# Designing a minibinder against ribosomal protein bS18

The target was the bacterial small ribosomal subunit protein bS18.

Target sequence: MERNNRTRSAGGASGNRPRGRRRECEFTKLGILPDYKDIKRLQKYVTAQGKILPRRRTGVTAKMQRRLSIAIKRARHLALLPAAPSHTRG

Starting binder: MRFDSLSESEQALHERFLRRIDEYLTRYFPDEPPPPPAPSREFLRSMYRSGNMRALFRRFMRARLAA

All structures and outcomes described here were predicted by computation, and none was tested experimentally.

1. The first mutant combined Y28R, M61R and A63L. Binder Y28 (helix 1) and A63 (helix 4) both lay against the target's H77, while M61 had no stable contact. It outperformed the starting design in silico and became the baseline for further replacements. L63 still met H77, R28 only grazed it, and R61 stayed unengaged. Binder I21 also reached target L78, and binder E32 formed a salt bridge with R74. The larger leucine may have covered H77 better, but no replacement was tested alone.

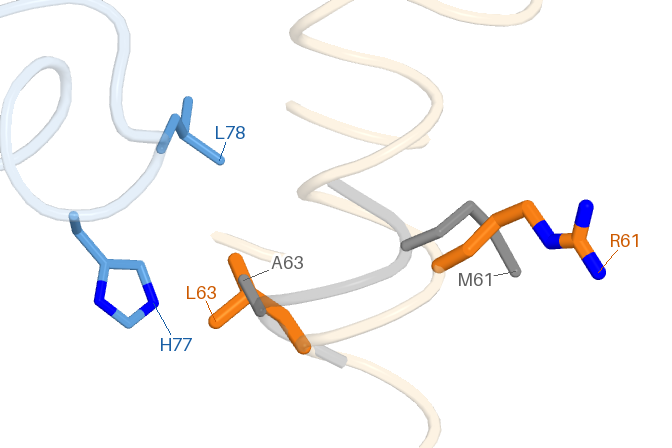
A63L and M61R with target H77 and L78; in the close-ups, old side chains are gray, new ones orange and target residues blue. Here and below, any dashes link polar atoms that lie close in one sampled model; a bond that most other predictions lack is treated as absent in the text.

2. L56I altered a helix 3 leucine that touched the target's L78 and L80. Predicted binding was essentially unchanged, and the baseline stayed. I56 held L80 but not L78, while binder N52 picked up target I39. The site apparently tolerated another aliphatic side chain of the same size.

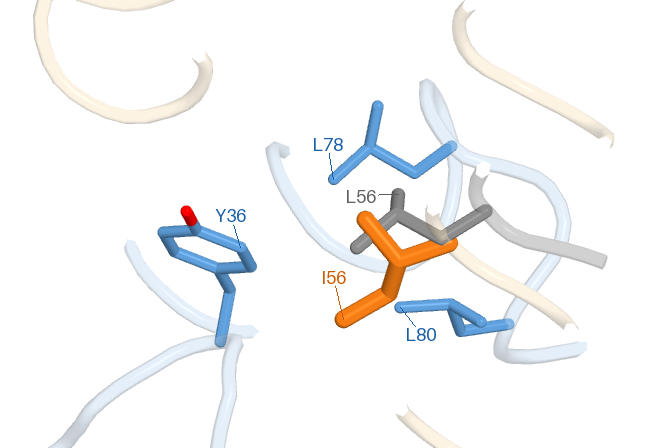
L56I with target Y36, L78 and L80.

3. F29N replaced the loop phenylalanine resting against target K73 and H77. This mutant was predicted to bind far more weakly, and no reliable complex emerged. A small polar amide probably could not stand in for a ring covering the histidine and the lysine's aliphatic stem.

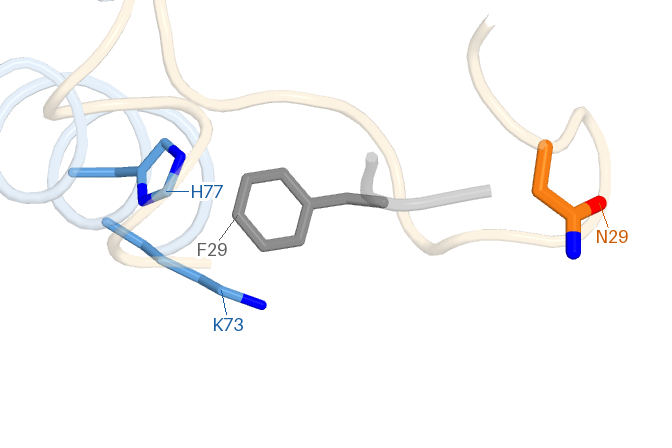
F29N, overlaid on the earlier pose, with target K73 and H77.

4. In helix 1, D22Y exchanged an aspartate that hydrogen-bonded to target Y36 and formed a salt bridge with K37. The mutant badly underperformed the baseline in silico, and its placement was uncertain. Tyrosine is bulky and uncharged, so it presumably could not reproduce the carboxylate's paired interactions.

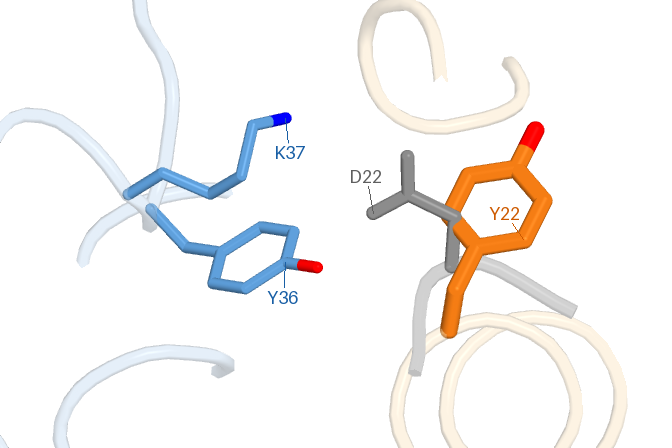
D22Y with target Y36 and K37.

5. I21Y, D22L and R59M came together. I21 had touched target Y36 and L78, and D22 held Y36 and K37. R59, in helix 3, hydrogen-bonded to the backbone of target H77 and lay along L78 and A79. Predicted binding was much weaker, with no dependable pose. Removing both polar anchors was a plausible cause, though crowding by Y21 could not be excluded.

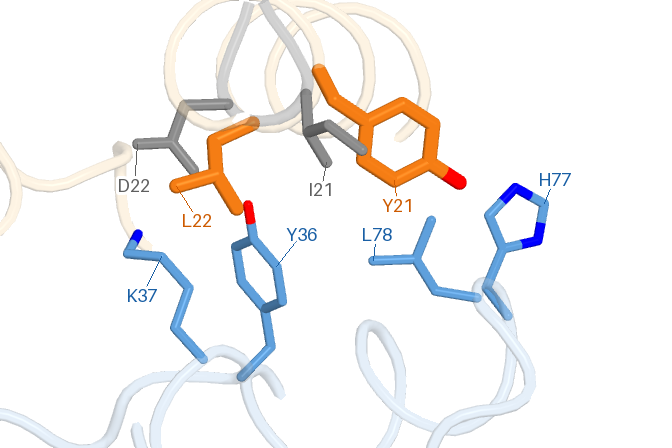
I21Y and D22L, overlaid on the earlier pose, with target Y36, K37, H77 and L78.

6. D22W, N52V and R59L changed the same aspartate and arginine, plus a helix 3 asparagine adjoining target L80. The mutant fell far below the baseline in silico and could not be placed with confidence. Individual effects were inseparable, but tyrosine, leucine and tryptophan at position 22 had now all accompanied large losses, suggesting that hydrophobic bulk was no substitute for the acid.

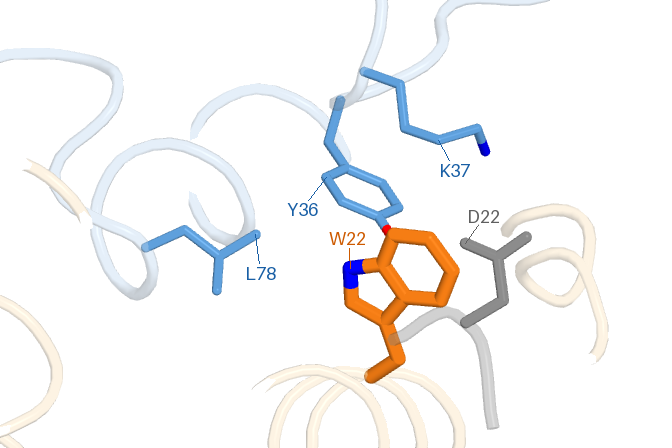
D22W with target Y36, K37 and L78.

7. The next mutant carried Y24W, P39A and L63D. Y24 (helix 1) and L63 both contacted target H77, the tyrosine also through a hydrogen bond, and loop residue P39 touched K37. It was predicted to bind more weakly. W24 stayed against H77 without the hydrogen bond, A39 only brushed K37, and D63 disengaged. The loss may have reflected a looser hold on the histidine.

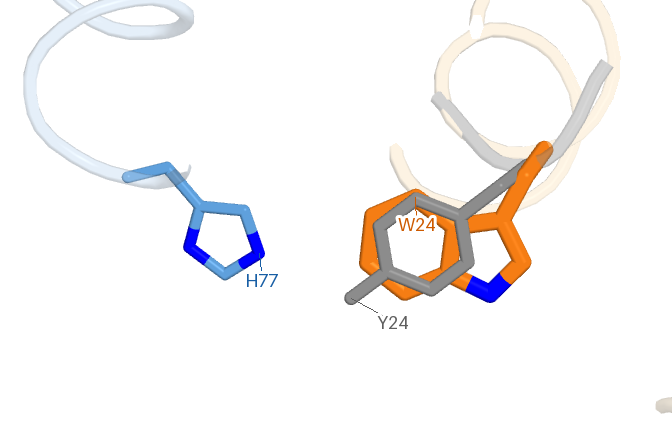
Y24W with target H77.

8. L25I, F29L and M47P affected three hydrophobic residues: L25 (helix 1) sat against target Y36, R74 and L78, F29 against K73 and H77, and M47 (helix 2) against K37. The combination underperformed in silico. I25 kept its partners, but L29 only skimmed K73 and R74, and P47 had no lasting contact. Losing the aromatic ring was a likely contributor, as with F29N, and proline may also have disturbed helix 2.

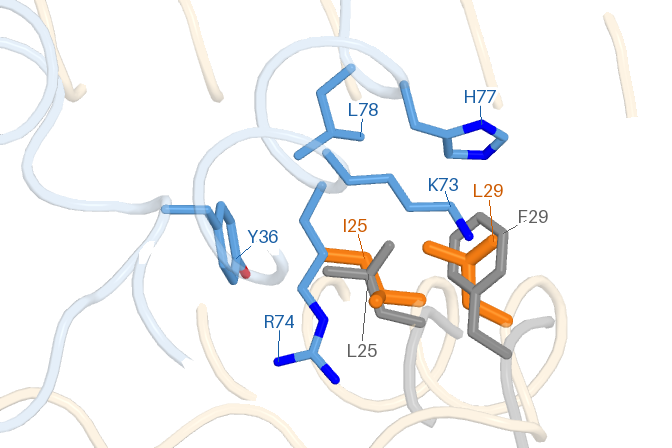
L25I and F29L with target Y36, K73, R74, H77 and L78.

9. R28L, P39W and M47Q replaced an arginine that grazed target H77 and two residues flanking target K37. Weaker binding was predicted. L28 made fuller contact with H77, but binder F29 lost it, and W39 and Q47 scarcely reached K37. Poorer packing around that lysine may have contributed. Binder E32 also lost its salt bridges to K73 and R74.

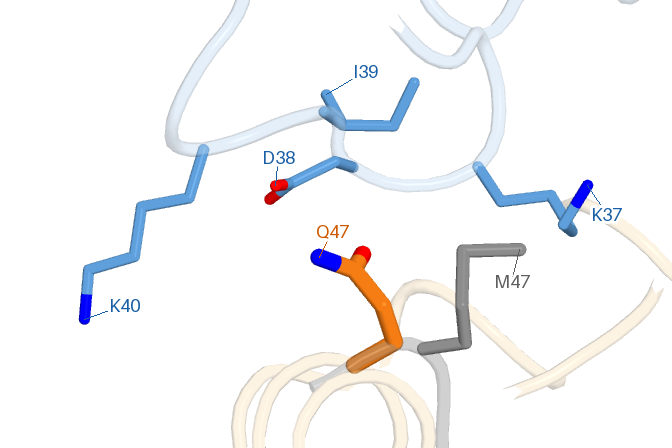
M47Q with target K37, D38, I39 and K40.

10. P35W changed a proline in the binder's loop that nestled against target Y36 and R74. The mutant underperformed the baseline in silico. W35 spread further, adding target D35, I70 and A71, but binder P33 lost its backbone hydrogen bond to R74, and binder L18 and Y24 lost packing against K37 and H77, respectively. The large ring probably displaced its neighbors.

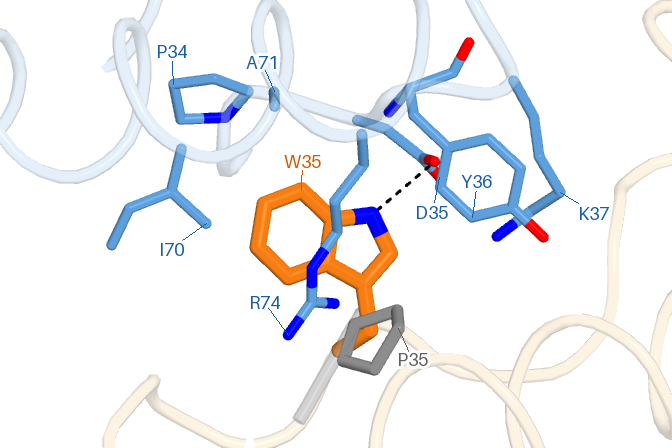
P35W with target P34, D35, Y36, K37, I70, A71 and R74.

11. L25H, P34D and N52I were introduced together. L25 had contacted target Y36, R74 and L78, the binder's P34 lightly touched R67 and R74, and N52 adjoined L80. The mutant was predicted to bind far more weakly and yielded no trustworthy pose. A polar histidine in L25's largely hydrophobic site was one suspect, and a less rigid loop another.

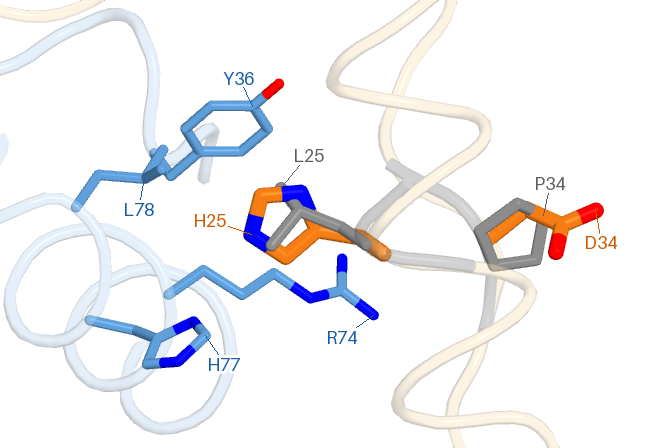
L25H and P34D with target Y36, R74, H77 and L78.

12. E32A shortened a loop glutamate that touched target I70 and formed salt bridges with K73 and R74. Predicted binding was much tighter, and this mutant became the baseline. A32 retained I70, the backbone of binder D31 hydrogen-bonded to R66, and binder F43 and M47 reached L80, although a few other contacts lapsed. Exposed salt bridges often contribute little, and the smaller side chain may have let the loop settle more favorably.

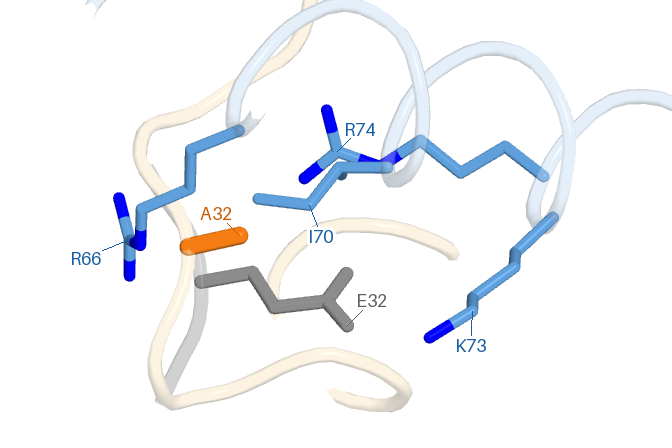
E32A with target R66, I70, K73 and R74.

13. T26V, D31G and P36S followed. T26 (helix 1) had no stable contact, and D31 made the backbone bond to target R66. The binder's loop residue P36 touched target L33 and D35 and hydrogen-bonded through its backbone to K37. The mutant outperformed the baseline in silico and replaced it. V26 brushed R74, G31 only grazed R66 and I70, and S36 made backbone hydrogen bonds to D35 and K37. Binder F29 and A32 gained backbone bonds to R74, and A32 reached R67. Added flexibility may have helped the loop fit, though no single replacement could be credited.

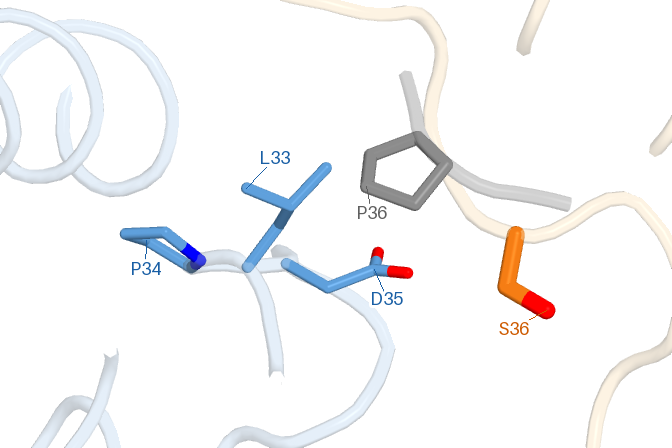
P36S with target L33, P34 and D35.

14. R59K substituted another basic residue for the arginine hydrogen-bonded to the backbone of target H77. It underperformed the baseline by a wide margin in silico. K59 kept that bond, so the local contact did not explain the result. Farther away, binder F29 and A32 lost their backbone bonds to R74, hinting that arginine helped position the whole binder.

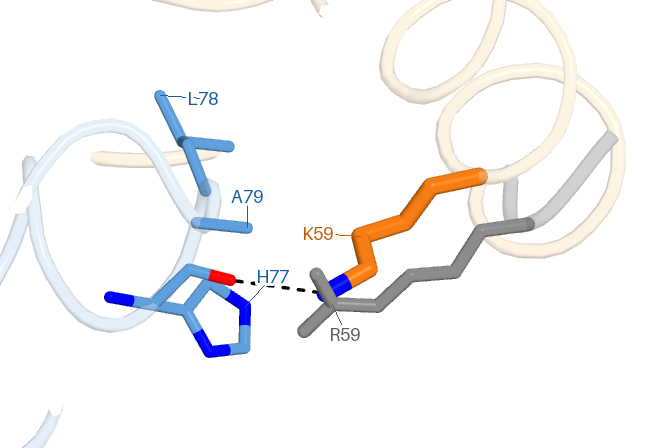
R59K with target H77, L78 and A79.

15. R59S put a short polar side chain in place of that arginine and its bond to target H77. Much weaker binding was predicted. S59 instead touched target L78 and hydrogen-bonded to its backbone, and the same loop bonds to R74 disappeared. Since neither lysine nor serine sufficed, arginine's reach and guanidinium group together seemed to matter.

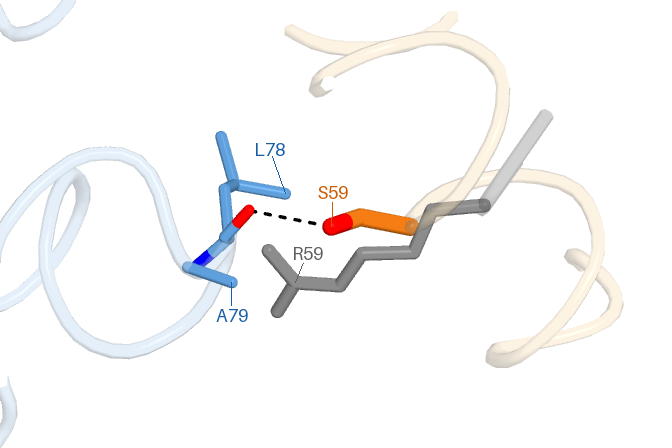
R59S with target L78 and A79, the old binder overlaid on the new pose.

16. L56F enlarged the helix 3 leucine lying against target L78. The mutant was predicted to bind far more weakly. F56 touched both L78 and L80, but binder N52 lost L80, R59 lost its bond to H77, and A32 lost its bond to R74. Isoleucine had been tolerated in an earlier baseline, so the ring's bulk was the likely problem.

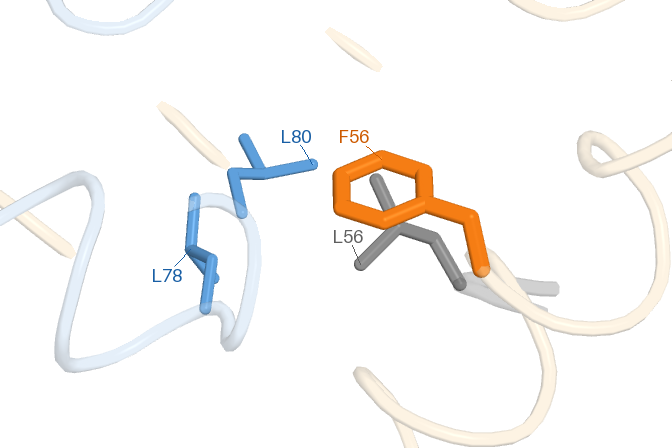
L56F with target L78 and L80, the old binder overlaid on the new pose.

The best design was mutant 13, carrying T26V, Y28R, D31G, E32A, P36S, M61R and A63L. It far outperformed the starting binder in silico, with a confidently predicted interface.

Final binder: MRFDSLSESEQALHERFLRRIDEYLVRRFPGAPPPSPAPSREFLRSMYRSGNMRALFRRFRRLRLAA

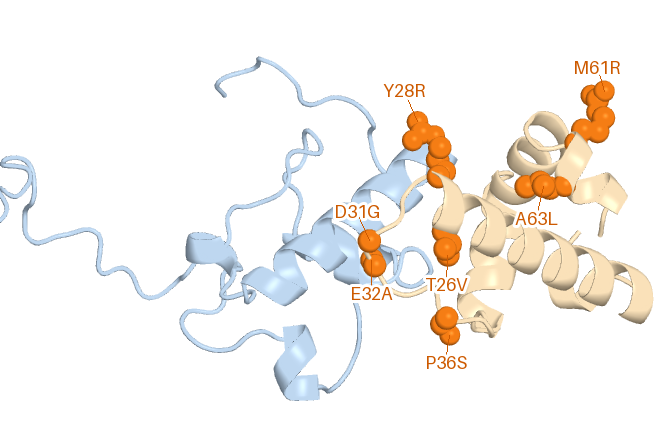
The final complex, with the target pale blue, the binder pale orange and side chains that differ from the start as orange spheres.

The predictions favored an aspartate at binder position 22 to engage target Y36 and K37, and an arginine at 59 to reach the H77 backbone. They also favored aromatic Y24 and F29 around H77, although the evidence for Y24 came from a combined mutant. Aliphatic residues at 21, 25 and 56 suited target L78, with binder F60 alongside. In the final model, binder F43 covered Y36 and K37, while M47 and N52 met L80.

In the loop, the predictions favored a small, neutral residue at 32, a compact proline at 35, and backbone hydrogen bonds from 29, 32 and 33 to target R74 and from 36 to target D35 and K37. They argued against replacing D22, F29 or R59 with any residue tried, and against large rings at 35 or 56. A basic target surface did not always call for an acidic partner: glutamate at 32 fared much worse in silico than alanine, despite its salt bridges.